# Mutating a minibinder against ribosome recycling factor

The target is ribosome recycling factor from Nocardioides.

Target sequence: MNDILNGADAKMAKSVEATREDFAAIRAGRAHPSMFAKIMVDYYGTPTPIQQLASFTAAEARVILVAPYDQGAMKNIVQAIRDSDLGVNPADDGKVVRCVFPELTEERRKEYIKVARSKAEDGRVAVRNLRRTAKQNLEKLEKDGEVGKDDVTGAEKRLDGITKKHTDAIDEMLKNKEAELIEV

Starting binder, the first template: PSRRERREIEYRTVEELLVILRDVKMAVIFQMEEEGDSDEEIRPYVQEVNRIYAVLMKRKEELENQ

Predicted structure:
Amino acid sequence: MNDILNGADAKMAKSVEATREDFAAIRAGRAHPSMFAKIMVDYYGTPTPIQQLASFTAAEARVILVAPYDQGAMKNIVQAIRDSDLGVNPADDGKVVRCVFPELTEERRKEYIKVARSKAEDGRVAVRNLRRTAKQNLEKLEKDGEVGKDDVTGAEKRLDGITKKHTDAIDEMLKNKEAELIEV
Amino acid sequence: PSRRERREIEYRTVEELLVILRDVKMAVIFQMEEEGDSDEEIRPYVQEVNRIYAVLMKRKEELENQ
Repeated sequence: MNDILNGADAKMAKSVEATREDFAAIRAGRAHPSMFAKIMVDYYGTPTPIQQLASFTAAEARVILVAPYDQGAMKNIVQAIRDSDLGVNPADDGKVVRCVFPELTEERRKEYIKVARSKAEDGRVAVRNLRRTAKQNLEKLEKDGEVGKDDVTGAEKRLDGITKKHTDAIDEMLKNKEAELIEV
Repeated sequence: PSRRERREIEYRTVEELLVILRDVKMAVIFQMEEEGDSDEEIRPYVQEVNRIYAVLMKRKEELENQ
């Protein structure tokens, strides 16, 4: 029974992480250095994560300053940012790159909140489906005579606790994402 | 220490190693540039550092998902 509960817990955690990644893809009004995480820069002919090549400072709510550690990489850093899906036009002053993110319109803000709520519901459904599968596996052990009914009842209570932990995590992530979208 | 505590220690250690890796990489590359090393001489070092970075990032993700 512990294998069933531990397996369900691990799979639910993966669903929560997938939901976290879905939220990261929803652009908020406030700029954050993590938005650059997927940008790869040609550095000595080698695709290199931009965060390995520059420091990032949130100078204002919609402004990120990118300071290359190696000024020789400046051109490639600017080009990689320009070619990315961020939708910014980077401006360098010869030492730092200024990335200004456009303000969200009220209509787009409402759209992103709706998308976030949809993604959170998808994550909660996935967690509930995993609970259902684990419950069926526990009840099969009882039916096959491998465990007693009291043991199954106890395991199902633990399963409900595990499920609540992960749905609460999704609910908290949604609350934080909605606040982030409303703030700016 | 508990399994959870060891995992938390390991996570912080991986984050510190990522910072150290970046700092060492930049120091070595600056030295190679100052000594006049060619792009062809520097590229294998960048490739190896990127490989190590990927290993650390994979471990970091594993720890986040546990």

All structures and binding effects described here are computed predictions, and none is an experimental finding.

## Binder helix 2 at target Y44 and Q52

Problem: Classify the predicted effect of the binder mutation R43Q on binding as increased, decreased, or unchanged.

Solution: Decreased, by a large margin. In the template, binder R43 on helix 2 forms a hydrogen bond to the backbone of Y44, in a target loop. Glutamine can also donate hydrogen bonds, but it is shorter and uncharged, so it may fail to hold that backbone. The mutant cannot be placed reliably on the target, and the starting design remains the template.

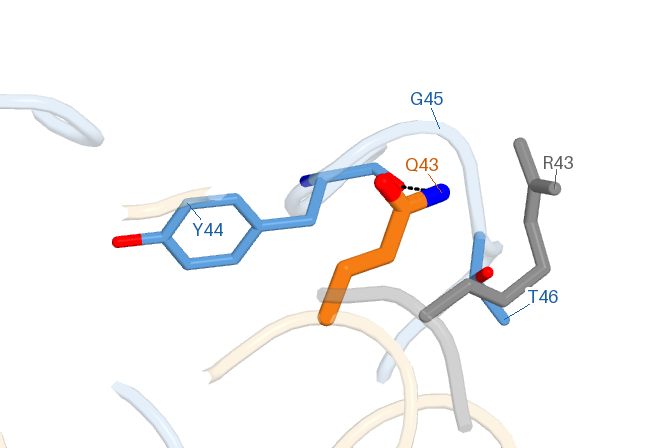
Binder mutation R43Q, with the old side chain in gray, the new one in orange, and target Y44, G45 and T46 in blue. Only one of the repeated predictions is pictured each time, with dashes for its possible hydrogen bonds; only those that persist from model to model count as bonds in the text.

Problem: Is V49H expected to weaken or strengthen binding to the target?

Solution: It weakens predicted binding greatly. Binder V49, on helix 2, only grazes target Q52, and the mutant has no dependable bound arrangement. So faint a contact does not explain the loss, though a larger, polar ring might crowd the interface or disturb the binder's own packing. The template keeps valine.

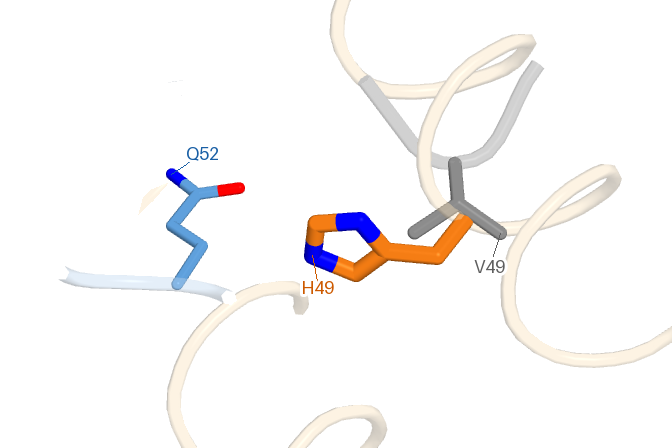
Binder mutation V49H, shown with target Q52.

## The target loops bearing Y44, Y69 and D70

Problem: If the M26R mutant were made, would it lose grip on the target?

Solution: Yes, its grip is predicted to loosen. Binder M26, on helix 1, rests against target Y69 and D70. Arginine might seem a natural partner for the aspartate, but the mutant settles into no trustworthy position. This site probably prefers an uncharged, hydrophobic chain beside the tyrosine ring, and methionine stays.

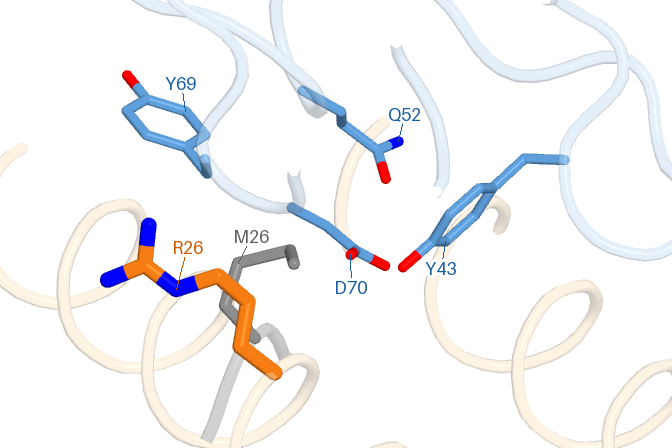
Binder mutation M26R among target Y43, Q52, Y69 and D70.

Problem: Is the I42Q mutant predicted to be a better binder than the template?

Solution: No, it is predicted to be far worse. Binder I42, on helix 2, lies against target Y44, as do binder I29 and V46. Glutamine puts a polar amide into this hydrophobic group, which plausibly spoils the seat for the tyrosine. The mutant's own contacts are too uncertain to describe, and it is dropped.

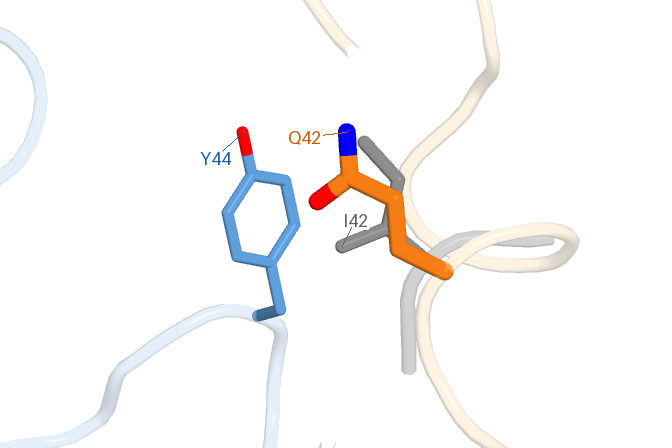
Binder mutation I42Q beside target Y44, with the mutant overlaid on the template's pose.

Problem: In which direction does E33R push predicted binding?

Solution: Upward. Binder E33, on helix 1, touches target Y44 and hydrogen-bonds to it, but also holds a negative charge near target D70. Arginine keeps a hydrogen bond to Y44 and forms a salt bridge with D70. Turning repulsion into attraction is the likely source of the gain. Elsewhere, binder M26 picks up contact with target Y43, while binder K25 loses its hydrogen bond to the backbone of target Q52. The E33R mutant becomes the template.

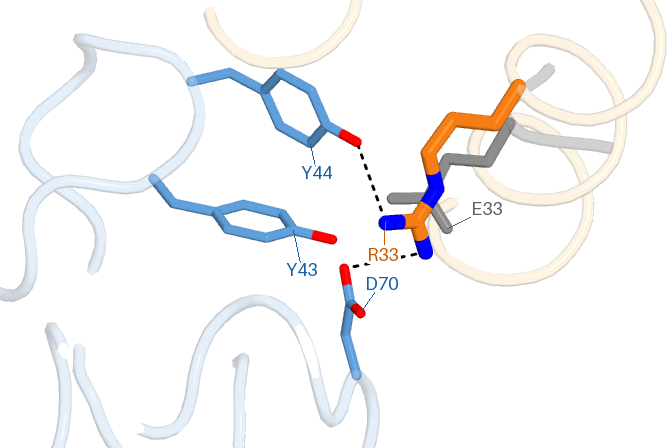
Binder mutation E33R with target Y43, Y44 and D70.

## Both binder helices around the target's tyrosines

Problem: Classify the modelled effect of I29T on binding as increased, decreased, or unchanged.

Solution: Sharply decreased. Binder I29, on helix 1, nestles against target Y43 and Y44. Threonine replaces that packing with a hydrogen bond to target Y43. Packing also disappears between binder K25 and target Q52, and between binder F30 and target D70. The new polar bond apparently cannot repay the loss of hydrophobic contact, so the template is unchanged.

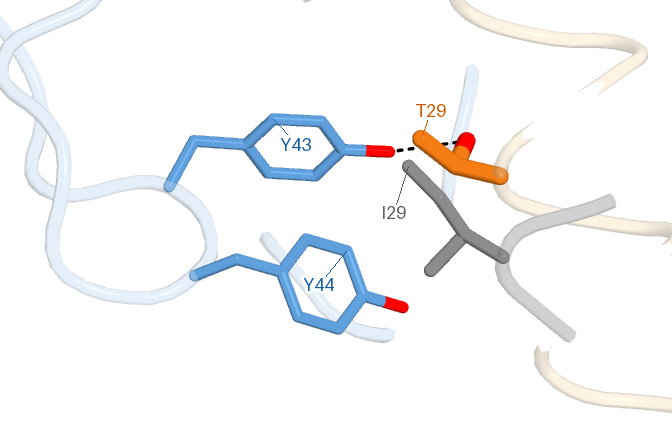
Binder mutation I29T next to target Y43 and Y44.

Problem: Does R43Y weaken or strengthen predicted binding?

Solution: It weakens it. The binder's new tyrosine leans on target G45, and the arginine's hydrogen bond to the backbone of target Y44 is gone. Binder M26 trades contact with target Y43 for target D70, and binder Q47 loses touch with target T46. Together with R43Q, this suggests that neither bulk nor a neutral hydrogen-bond donor replaces arginine here. The template retains R43.

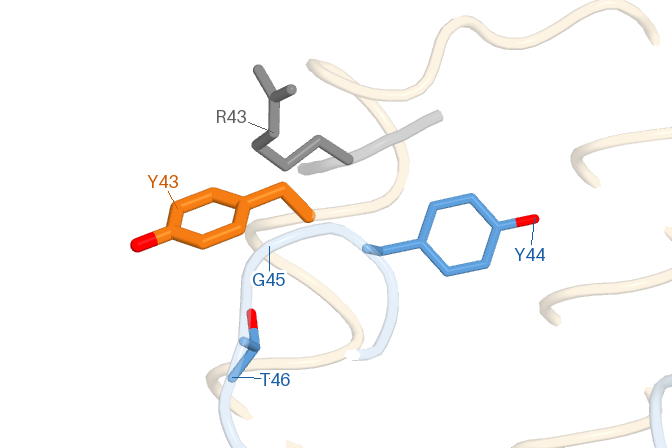
Binder mutation R43Y alongside target Y44, G45 and T46.

Problem: If the R22Q/I29L/R33F mutant were made, would it lose grip on the target?

Solution: Yes, its computed grip loosens greatly. All three mutations lie on helix 1, and no credible complex emerges. R22Q replaces an arginine that lies against target Y69 and hydrogen-bonds to it. I29L reshapes the side chain facing target Y43 and Y44. R33F removes the group that bonds to target Y44 and pairs with D70. Losing these polar interactions could be costly, but no single mutation can be blamed, and none is kept.

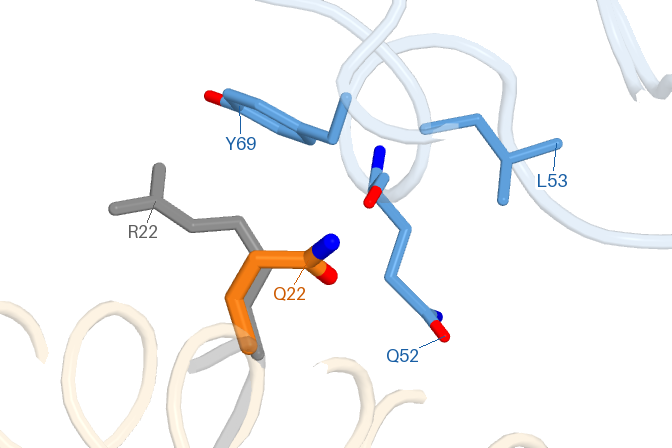
Binder mutation R22Q near target Q52, L53 and Y69, with the mutant superimposed on the template's pose.

Problem: Is the I29P/F30Y/R43K mutant predicted to be the better binder here?

Solution: No, it is predicted to be much worse, and its placement on the target is unresolved. Proline at binder position 29 lacks a backbone amide hydrogen and may distort helix 1 where it meets target Y43 and Y44. F30Y adds a hydroxyl to the ring touching target D70. R43K preserves the charge near the backbone of target Y44 but gives up arginine's broad hydrogen-bonding head. These effects cannot be separated, and the template stands.

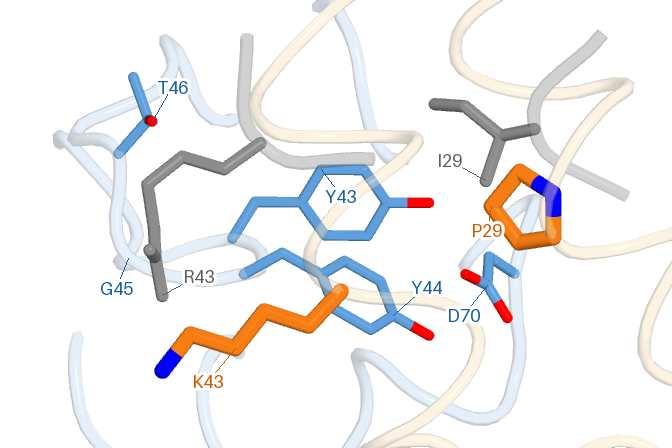
Binder mutations I29P and R43K with target Y43, Y44, G45, T46 and D70.

Problem: In which direction is M26Q expected to push binding?

Solution: Downward. In the template, binder M26 contacts target Y43 and Y69, whereas glutamine retains only Y69. Binder K25 also stops packing against target Q52, as does binder F30 against target D70. Glutamine is close to methionine in size, so this result, like M26R, points to a need for hydrophobic character. M26 is retained.

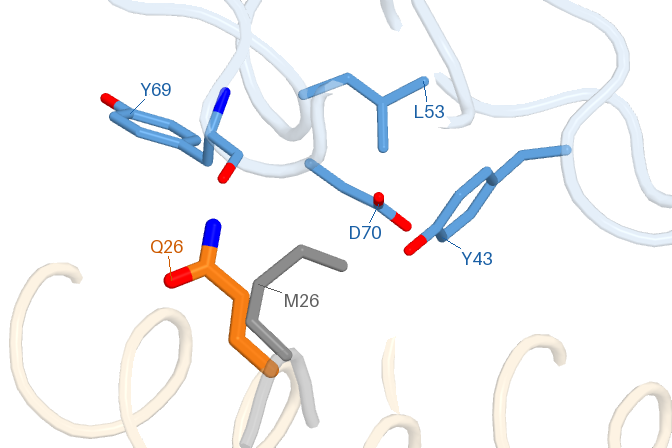
Binder mutation M26Q among target Y43, L53, Y69 and D70.

## The target helix at Q52

Problem: Classify the predicted effect of K25M on binding as increased, decreased, or unchanged.

Solution: Increased. Binder K25, on helix 1, lies against target Q52 and hydrogen-bonds to it. Methionine keeps the packing without the bond, and neighbouring binder M26 gains contact with target L53. A plausible reading is that methionine covers this surface without the cost of drawing a charged group partly out of water. K25M joins E33R in the template.

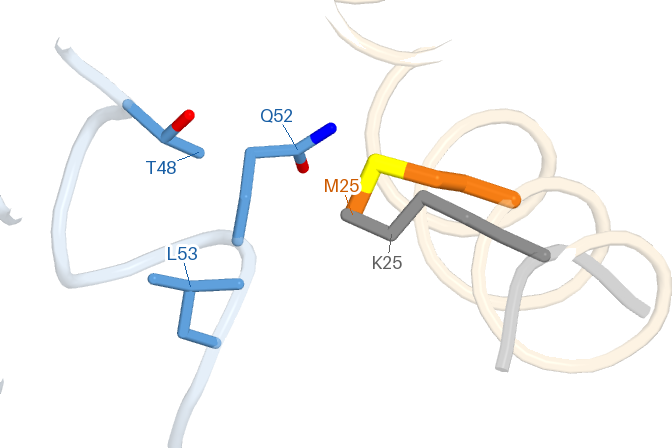
Binder mutation K25M with target T48, Q52 and L53.

## Binder helix 2 and the patch around target Y43 and Y44

Problem: Does Y45H weaken or strengthen binding to the target?

Solution: Neither; predicted binding is about steady. Position 45 on binder helix 2 makes no lasting contact with the target as either tyrosine or histidine, which may be why the swap is tolerated. Binder R22 loses its packing against target Q52 without evident cost. The template stays as it is.

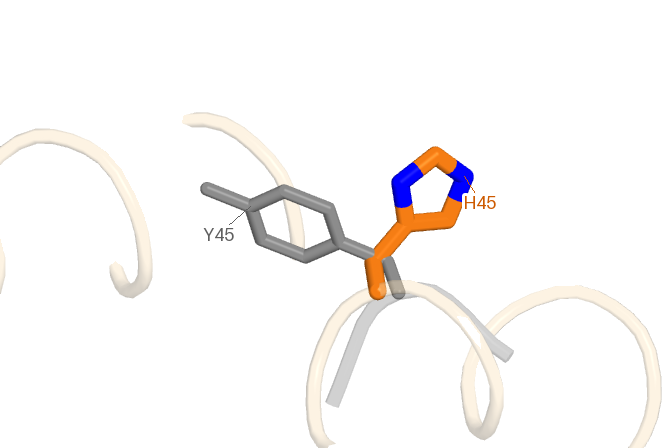
Binder mutation Y45H, with no target residue near enough to be drawn.

Problem: If the R43E mutant were made, would it lose grip on the target?

Solution: Yes, its grip is expected to loosen. Glutamate merely brushes target Y44, G45 and T46, and the hydrogen bond to the Y44 backbone disappears. A charged carboxylate cannot donate a hydrogen bond to a backbone carbonyl, which probably accounts for the decline. Arginine again stays in the template.

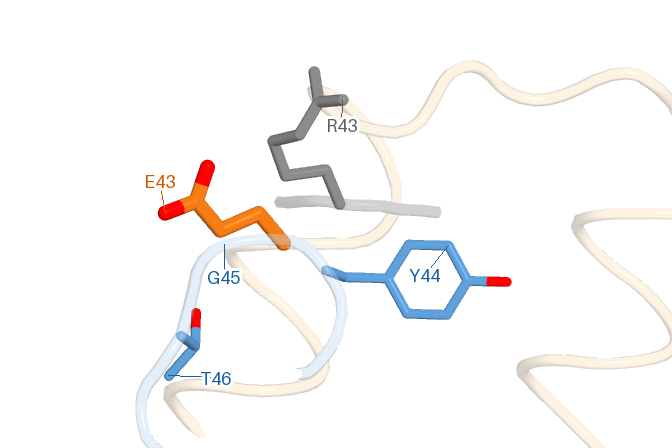
Binder mutation R43E beside target Y44, G45 and T46.

Problem: Is the I29V/Y45H/V49A mutant predicted to be the better binder here?

Solution: Yes, it is predicted to be better. Binder V29 still sits against target Y43 and Y44, binder H45 has no persistent target contact, and binder A49 skims target Q52 as valine does in the template. Binder M26 loses contact with target L53. These contacts do not explain the gain. Y45H alone is roughly neutral, which hints at I29V, V49A or the combination, but neither of those mutations is tested alone. All three enter the template.

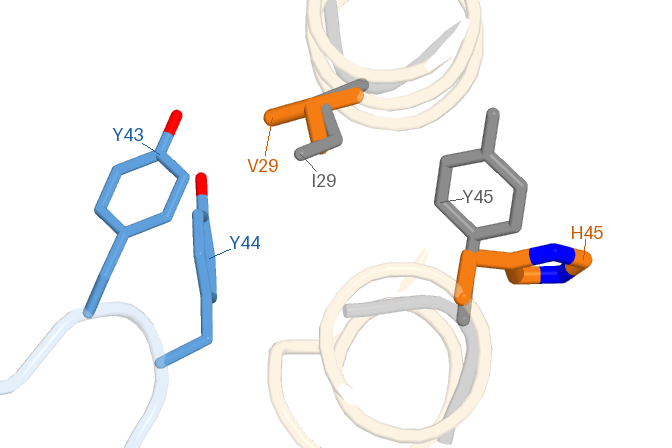
Binder mutations I29V and Y45H, shown with target Y43 and Y44.

## Binder position 22 at target Q52 and Y69

Problem: In which direction does R22Y push modelled binding?

Solution: Steeply downward. Binder R22, on helix 1, lies against target Q52 and Y69 and hydrogen-bonds to Y69. A rigid aromatic ring may be unable to follow the path of the flexible arginine, although the mutant yields no convincing bound structure to confirm this. The template keeps R22.

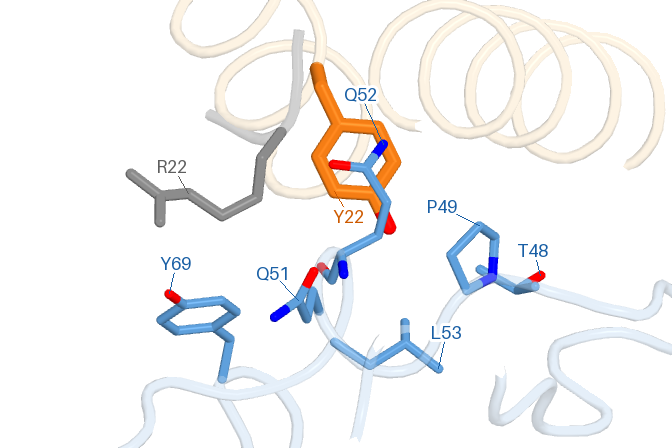
Binder mutation R22Y near target P49, Q51, Q52 and Y69, with the mutant overlaid on the template's pose.

Problem: Classify the computed effect of R22D on binding as increased, decreased, or unchanged.

Solution: Decreased. Aspartate still touches target Q52 but neither packs against target Y69 nor bonds to it, and binder M25 loses its contact with Q52. The short, acidic side chain seems to lack the reach and donor groups that arginine brings. The mutation is not carried forward.

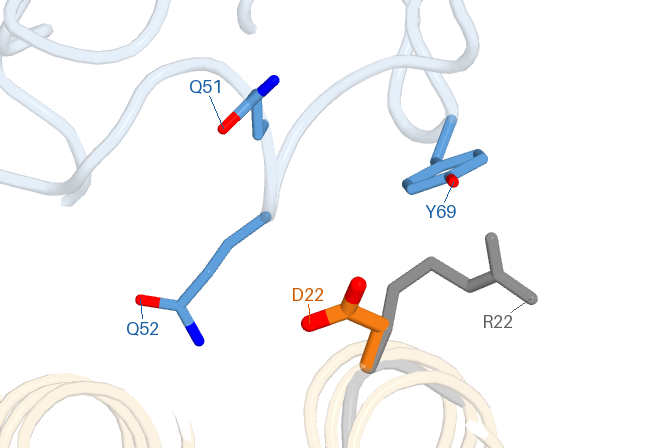
Binder mutation R22D near target Q51, Q52 and Y69, with the template overlaid on the mutant's pose.

## The whole interface

The best design overall carries K25M/I29V/E33R/Y45H/V49A. It is predicted to bind far better than the starting design, and its interface is modelled with confidence.

Final sequence: PSRRERREIEYRTVEELLVILRDVMMAVVFQMREEGDSDEEIRPHVQEANRIYAVLMKRKEELENQ

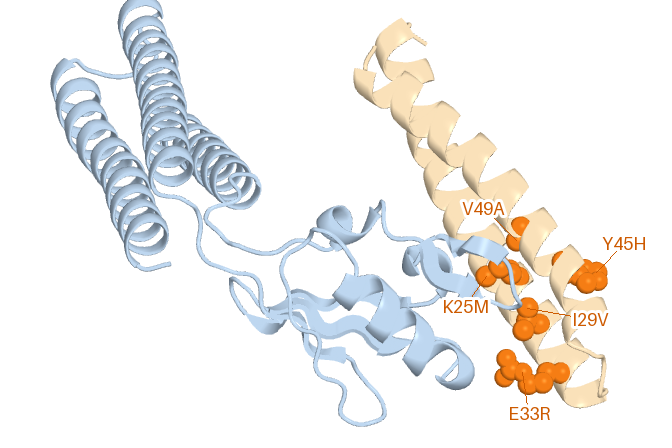
The final complex, with the target in pale blue, the binder in pale orange, and side chains that differ from the start as orange spheres.

The predictions favor a hydrophobic seat for target Y43 and Y44, built from binder M26, V29, I42 and V46. Isoleucine or valine suits position 29, and methionine is preferred to lysine at binder position 25, against target Q52.

Around that seat, they favor arginine at binder position 22 to engage target Y69, at 33 to bond with target Y44 and pair with D70, and at 43 to reach the target's Y44 backbone. Binder N50 also hydrogen-bonds to target T48 and the P47 backbone, and binder Y53 covers target P49 and Q52. These residues, like binder F30, D39 and Q47, contact the target but are untested by mutation.

The predictions argue against polar side chains at binder positions 26, 29 and 42, even one that adds a hydrogen bond. They also disfavor a negative charge facing target D70, replacement of binder R22 or R43, and histidine at binder position 49, where the smaller valine and alanine both fit.